Editing a helical minibinder against a bacterial gluconolactonase

A loop phenylalanine marked this site on the target, a bacterial gluconolactonase or one domain of it. Around it lay methionine, tryptophan and leucine side chains, bordered by charged and polar loops. The binder was an 81-residue helical miniprotein. All structures and changes in binding came from computation, not measurement.

Target sequence: MNDLRLVADVKQELGESILWDDARNELVWVDIHKGAIWRLSLRTSKLRRHALPDRVGAIGLTRSGRYVVGLAGGFGFFDPENDTWIGSVDIESDKPATRLNDGRCDRYGNFICGGMRETDDTSVTSALYRFRPDGRVDTVLAPIGCANSTCFSPDGRVMYFSDMPTGKILAYDYDPDGAPGAHRIIADLSDQPGLADGSTVDAEGCIWNAQWGGGKLVRYTPDGQVEREIALPVTNPTCVGFGGEDLSTLFITSASFMLNEAQRASEPDAGSLFAVNVLVGGLPEPRFAD

Starting binder: SDEIKKVVYKMNLHEVIMRILLRKVKRQIKKAKEEIKNTDDPEERKDLKEKLKKLKKMLMKLKKEMKEKLEEYMEKIKKLM

Structure prediction before any mutation:
């Protein structure tokens, strides 16, 4: 039974990075192009918007209650109680045609976030970074064209990741203090209409992937089998995250900016936030150890 | 203007993403053509030719989408100028 439903009719240009903030009992996500963090209380239906000084690629929860943020040009923190941005470290300052993109906290207190090229000149590259609580930044993977699908197995020992242009989702043996180990392909989207966008891991260790351009979510087993698919009423789902008080609801962000006028007429809810219950729950989002 | 810069940014990003999709489809077309050359099984060759036809249709669809969206953005830029 498909109970897919509209949660917020925000029609955002590029909704992304959806998380359940369990300490505040709220959904939090971004609209990248608008440089905004959005928050929604499911209990009260209160919707709030916070402006940041640039495009916001990704966010994570922190132990202090701020959000750790991959802004277009670097890492920093946003305090939603005081509406305050504090930058920490610049990333790729010598590269005007890149920005930070997808990210998620690992299960060891770090924020794992990578960038993307914003040009079709493929000699421009970015990387996947590990932003640490002491302010240091490691390079985890390089070169990267467009970081995506970052999420971690329940025990934190596997990092799932897609460099979007490759059309593959990989599983890496993950070391929070060093370079990743061996990797394997868990999904090859070469013969699929879409590209791998945001992913999350459920309580059974399976990976849910939003397929940009493919109009669907796909649940993969850790060994790479398609367990199920959920068709969406939008072509460009962007990210997924489990939420609700019992973590039983999967929330889906989407993008509207890619559609022409005819496509917008056929997809009136593009850019909005959806929810579905999938008979498996999620895990609490890990927090940056500030 | 800031409005023009925002439209140009979105136009360029649309192009970047669509070219990722185009490159993916072009790689699959090249792979299918190589597989057709290397198979001796008539039934497998028939399936591969049908796959190639679908891939070529997908390539044409993507190119059409890129052209239509570019025209939309250019009209927006003209109105703001």
């Amino acid at each position: 039974m498909n109970d897919l439903r509209l949660v917020a009719d925000v029609k955002q240009e590029l909704g992304e990075s959806i998380l359940w903030d369990d300490a505040r009992n709220e959904l939090v996500w971004v609209d990248i192009h608008k440089g905004a963090i959005w928050r929604l209380s499911l209990r009260t239906s209160k919707l709030r918007r916070h402006a940041l000084p640039d495009r916001v690629g990704a966010i994570g929860l922190t132990r202090s209650g701020r959000y750790v943020v991959g802004l277009a040009g670097g890492f920093g923190f946003f305090d939603p109680e005081n509406d305050t941005w504090i930058g920490s470290v610049d990333i790729e300052s010598d590269k005007p045609a890149t920005r930070l993109n997808d990210g998620r906290c690992d299960r060891y207190g770090n924020f794992i976030c990578g960038g993307m090229r914003e040009t079709d000149d493929t000699s421009v590259t970015s990387a996947l970074y590990r932003f640490r609580p002491d302010g240091r930044v490691d390079t985890v993977l390089a070169p990267i064209g467009c970081a995506n699908s970052t999420c971690f197995s329940p025990d934190g020992r596997v990092m799932y990741f897609s460099d979007m242009p490759t059309g593959k989702i990989l599983a890496y043996d993950y070391d929070p203090d060093g370079a990743p180990g061996a990797h394997r392909i868990i999904a090859d989207l070469s013969d699929q209409p879409g590209l791998a966008d945001g992913s999350t891991v459920d309580a059974e260790g399976c990976i849910w992937n939003a397929q940009w351009g493919g109009g669907k979510l796909v649940r993969y087993t850790p060994d790479g089998q398609v367990e199920r698919e959920i068709a969406l009423p939008v072509t460009n789902p962007t990210c997924v995250g489990f939420g609700g008080e019992d973590l039983s609801t999967l929330f889906i962000t989407s993008a509207s900016f890619m559609l022409n006028e005819a496509q917008r007429a056929s997809e009136p809810d593009a850019g909005s936030l959806f929810a579905v219950n999938v008979l498996v729950g999620g895990l609490p989002e890990p927090r940056f150890a500030d | 203007s800031d409005e023009i810069k925002k439209v140009v940014y979105k136009m360029n990003l649309h192009e970047v993403i669509m070219r990722i999709l185009l490159r993916k489809v072009k790689r699959q077309i090249k792979k299918a053509k190589e597989e057709i050359k290397n198979t001796d099984d008539p039934e497998e060759r028939k399936d591969l030719k049908e796959k190639l036809k679908k891939l070529k249709k997908m390539l044409m669809k993507l190119k059409k989408e890129m052209k239509e969206k570019l025209e939309e953005y250019m009209e927006k830029i003209k109105k703001l100028m």

Each design was made from, and compared with, the best so far, called the parent.

Design 1. I20V and L21A shortened first-helix residues that both touched target Leu195, with Ile20 also reaching Pro165. E72R replaced a second-helix glutamate that grazed target Leu259, Asn260 and Glu261. Engagement was predicted to be severely impaired, and the edits were dropped. No reliable pose emerged. Thinner packing over Leu195 was a plausible cause, but no edit was isolated.

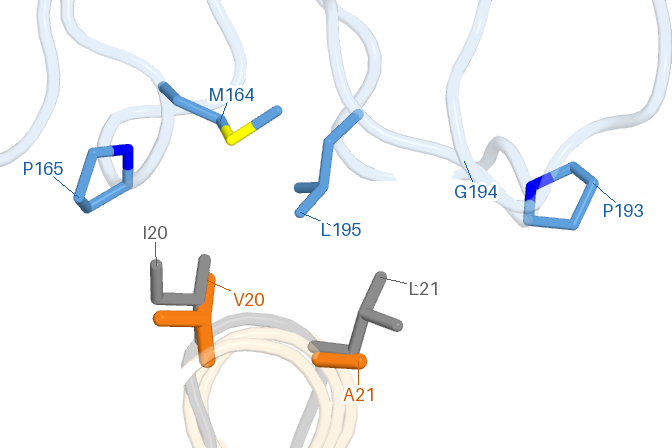
I20V and L21A laid onto the parent's pose near target Pro165 and Leu195, with old side chains gray, new ones orange and target residues blue. Here and below, any dashes link polar atoms that lie close in one sampled model; only those that persist from model to model count as bonds in the text.

Design 2. L13F, I17Q and K69L were combined. Leu13 had touched target His33 and Phe257, Ile17 had rested on Trp212 and Met258, and Lys69 had hydrogen-bonded to the Phe257 and Leu259 backbone. This design was predicted to bind far less strongly and was discarded. Phe13 added target Leu14 and Met116, but Gln17 lost Trp212 and Leu69 made no lasting contact. A polar amide probably suited the hydrophobic patch poorly, though the other edits may have contributed.

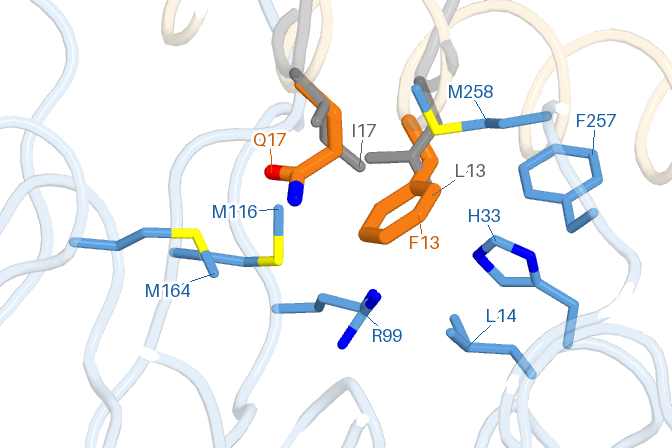
L13F and I17Q near target His33, Met116, Phe257 and Met258.

Design 3. H14T replaced a first-helix histidine lying against target Met258. The model made this binder a tighter partner, and it became the parent. Thr14 kept the Met258 contact, while binder Glu72 settled against target Glu261. The smaller side chain may have let the helix seat better, but the contacts offered no clear explanation.

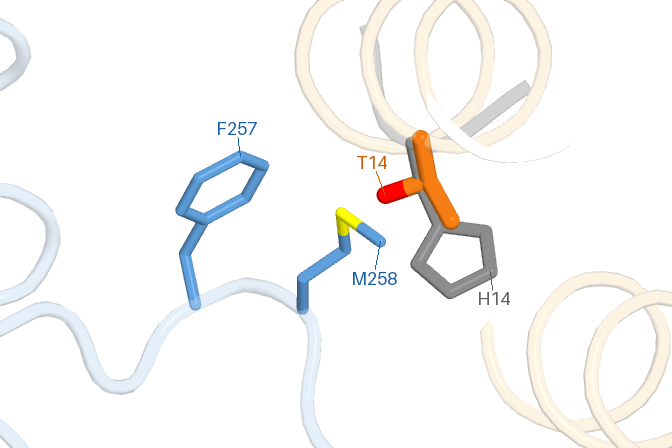
H14T beside target Phe257 and Met258.

Design 4. Y9I, L21M and K57E came together. Tyr9 had packed on target His33, Arg55 and Glu118 and hydrogen-bonded to Arg55, Arg99 and Glu118. Leu21 had touched Leu195, while Lys57 had no steady partner. The edits left predicted affinity about unchanged and were not kept. Ile9 retained only Arg55, Met21 still covered Leu195, and Glu57 stayed unengaged. The tyrosine's hydrogen bonds seemed dispensable, perhaps offset by new packing from binder Leu13 and Val16.

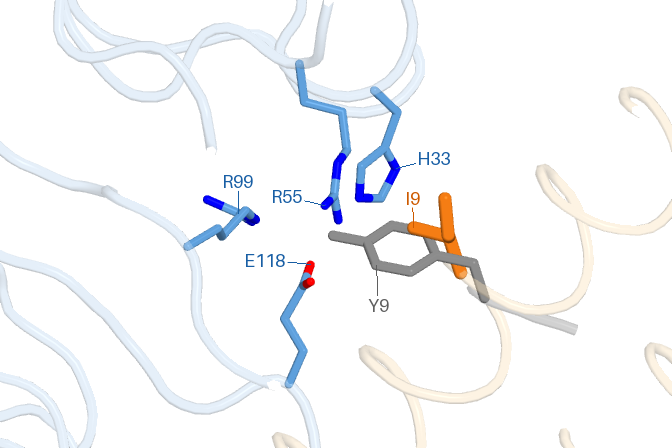
Y9I near target His33, Arg55, Arg99 and Glu118.

Design 5. L21Y put an aromatic ring in place of the leucine on target Leu195. It had little effect on computed binding, so the parent stayed. Tyr21 kept that packing and hydrogen-bonded to the target Trp212 backbone, while binder Tyr9 lost its hydrogen bonds. The position apparently had room for a ring, with no net benefit.

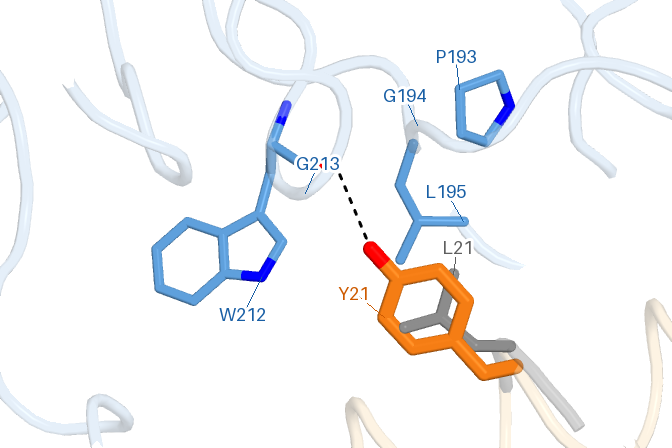
L21Y near target Leu195, Trp212 and Gly213.

Design 6. E65M replaced a second-helix glutamate with no steady target contact. Predicted recognition was poorer, and the edit was dropped. Met65 only brushed target Gln263, and binder Glu72 lost its Asn260 packing and Glu261 backbone bond. Methionine may have suited this polar edge badly, although the contacts did not settle the cause.

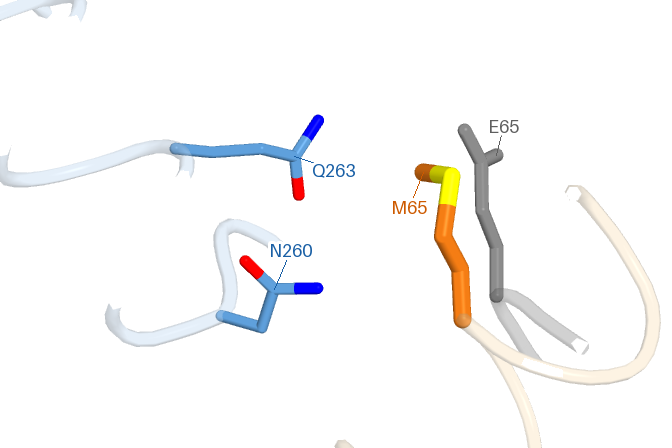
E65M near target Asn260 and Gln263.

Design 7. K10V, R27Y and E72L replaced charged residues. Lys10 had paired with target Glu13 and touched Phe257, and Arg27 had bonded to the Pro165 backbone. Glu72 had packed on Asn260 and Glu261, bonded to the Glu261 backbone and paired with Arg264. Engagement was expected to be greatly impaired, and the parent was retained. The model found no dependable pose, so the loss could not be traced to a particular contact or edit.

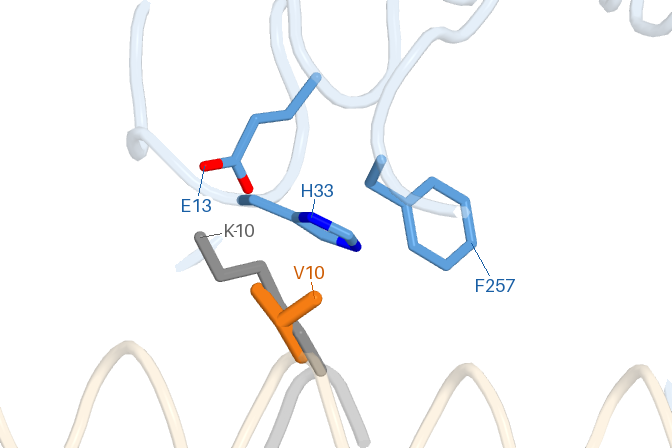
K10V near target Glu13, His33 and Phe257.

Design 8. Y9T, K10L and E72Y removed the tyrosine's hydrogen-bond network and the salt bridges to target Glu13 and Arg264. The design was predicted to bind about as strongly and was not adopted. Thr9 touched target His33, Leu10 packed on His33 and Phe257, and Tyr72 had no stable contact. Extra packing, also from binder Leu13 and Val16, may have compensated. Losing those salt bridges was therefore unlikely to explain design 7 by itself.

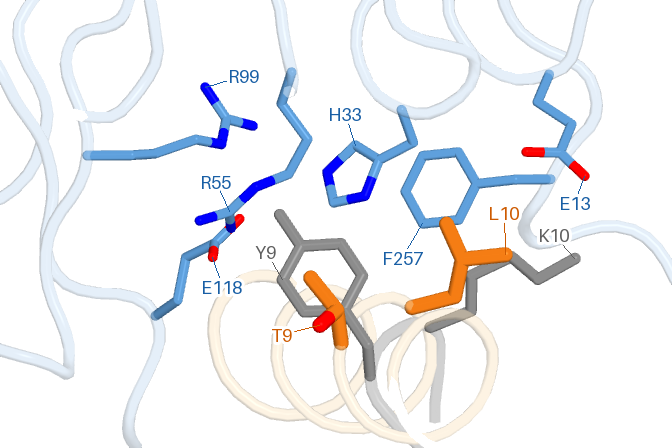
Y9T and K10L near target Glu13, His33, Arg55 and Phe257.

Design 9. R19N replaced the first-helix arginine that formed a salt bridge with target Asp120. The computed result was an essentially unchanged partner, and the parent stayed. Asn19 packed against Asp120 and hydrogen-bonded to it, suggesting that a neutral donor could stand in for the charge.

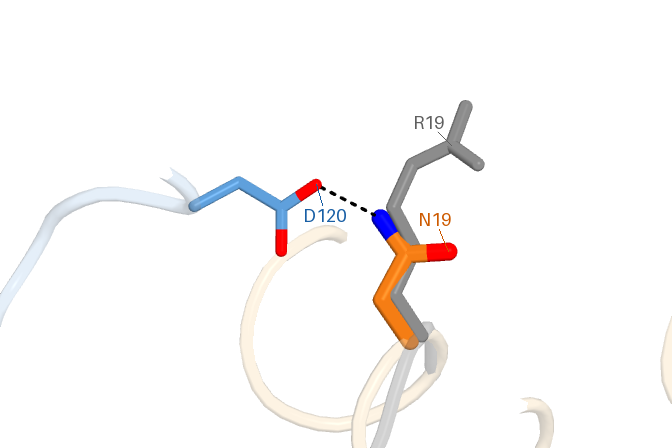
R19N beside target Asp120.

Design 10. K24L replaced a first-helix lysine that hydrogen-bonded to the backbone of target Leu189, Gln192 and Gly194 and packed on Ser190 and Leu195. The edit sharply decreased predicted affinity and was rejected. Leu24 kept only Leu195. The lysine's ammonium group had probably anchored the binder among the loop's carbonyl oxygens, which a hydrocarbon side chain could not do.

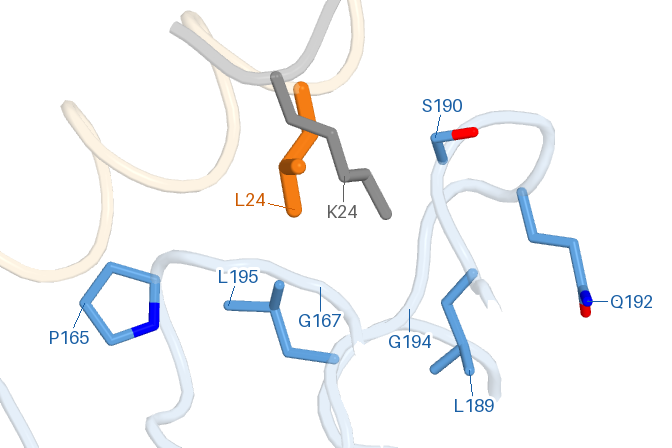
K24L near target Leu189, Gln192, Gly194 and Leu195.

Design 11. E72W alone replaced the glutamate that contacted target Asn260, Glu261 and Arg264. It had little effect on modelled binding and was not carried forward. Trp72 still packed on Asn260 and Glu261, and binder Lys69 gained a hydrogen bond to target Gln263. Losing the salt bridge may have been balanced by removing a like charge near Glu261.

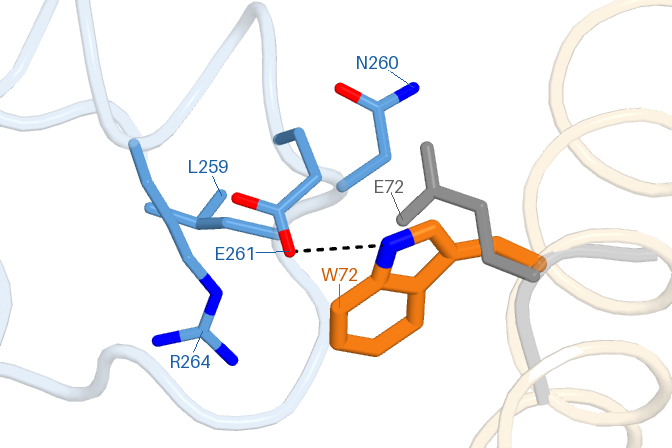
E72W near target Asn260, Glu261 and Arg264.

Design 12. Y73W replaced the second-helix tyrosine that hydrogen-bonded to the target Phe257 backbone. Predicted recognition remained intact, and the parent stayed. Trp73 packed on Phe257 instead, apparently an even trade of a hydrogen bond for nonpolar contact.

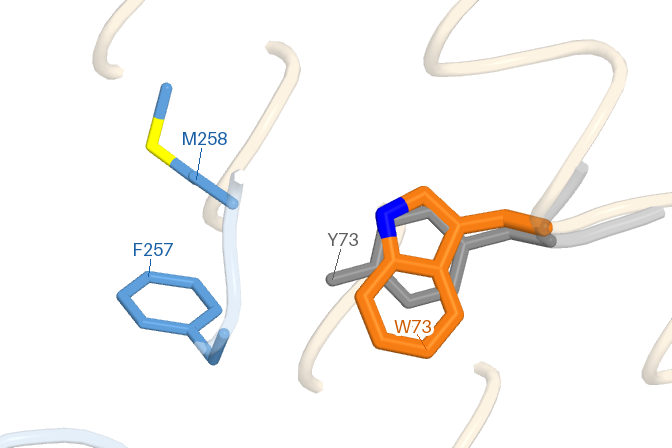
Y73W beside target Phe257 and Met258.

Design 13. Y9I and L21M, at the residues facing target Arg55 and Leu195, returned with K69V. In this parent, Lys69 packed on target Met258, Leu259 and Asn260. Engagement was predicted to be preserved, and the edits were set aside. Ile9 and Met21 behaved as before, while Val69 kept the lysine's packing, so charge seemed unnecessary there. Binder Arg27 also lost its bond to target Pro165 without evident cost.

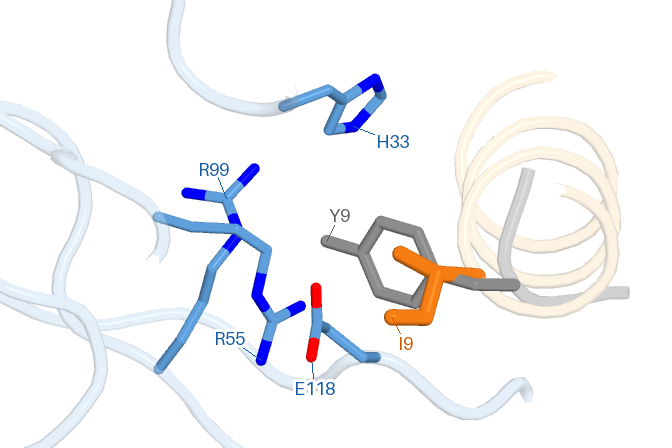
Y9I near target His33, Arg55, Arg99 and Glu118.

Design 14. E68D shortened the second-helix glutamate that hydrogen-bonded to target Asn260. The design was expected to bind about as strongly, so the parent remained. Asp68 made no steady contact, suggesting that this bond had contributed little.

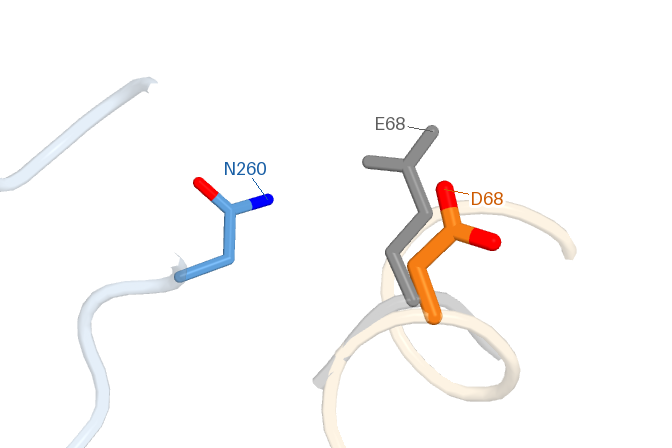
E68D near target Asn260.

Design 15. V16Y, I20L and M58R spanned both helices. Val16 had touched target Thr119 and Asp120, Ile20 had packed on Pro165 and Leu195, and Met58 had lacked a steady partner. The model made this binder a tighter partner, and all three edits were kept. Tyr16 added packing on target Met116 and Arg117 and a hydrogen bond to Arg117, while Leu20 preserved the old contacts. Arg58 packed on Pro193 and bonded to the Pro193 and Gly213 backbone. Binder Gln28 and Glu65 also gained hydrogen bonds. Broader loop coverage probably helped, but no single edit could be credited.

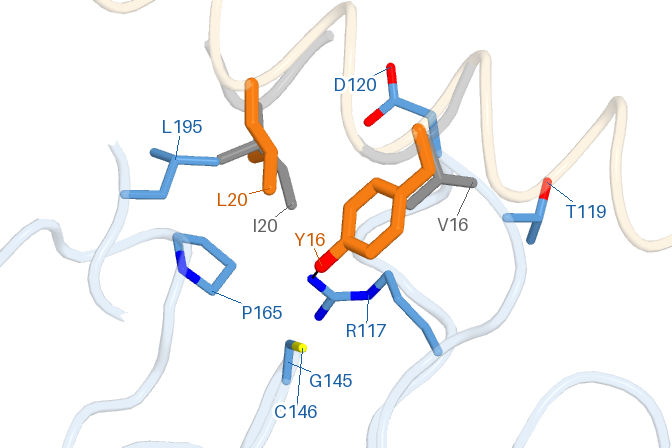
V16Y and I20L near target Arg117, Thr119, Asp120, Pro165 and Leu195.

Design 15 was the best overall. It carried H14T, V16Y, I20L and M58R, had a confidently modelled interface, and was predicted to bind better than the starting design.

Final binder: SDEIKKVVYKMNLTEYIMRLLLRKVKRQIKKAKEEIKNTDDPEERKDLKEKLKKLKKRLMKLKKEMKEKLEEYMEKIKKLM

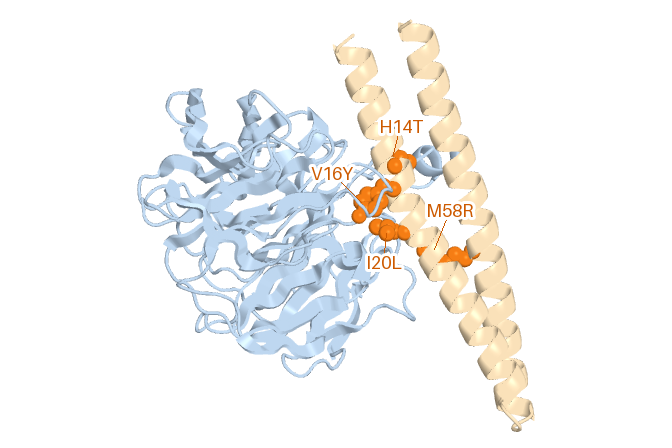
The final complex, with the target pale blue, the binder pale orange and side chains that differ from the start as orange spheres.

The predictions favored a hydrophobic first-helix face held by polar contacts to the target's loops. The clearest requirement was binder Lys24, donating hydrogen bonds to the backbone around target Leu189 and Gly194. Threonine was preferred to histidine at binder position 14, beside Met258. The best design placed Leu13 on target Phe257, Ile17 on Trp212 and Met258, and Leu20 and Leu21 on Leu195. As a set, Tyr16, Leu20 and Arg58 were favored, with the tyrosine and arginine reaching further into the loops.

Binder positions 9, 10, 19, 21, 68, 69, 72 and 73 accepted some substitutions without predicted gain. The predictions argued against leucine at 24 and methionine at 65. Less certainly, because the edits came in groups, they also disfavored a polar residue at 17, smaller side chains at 20 and 21, and the combination of K10V, R27Y and E72L.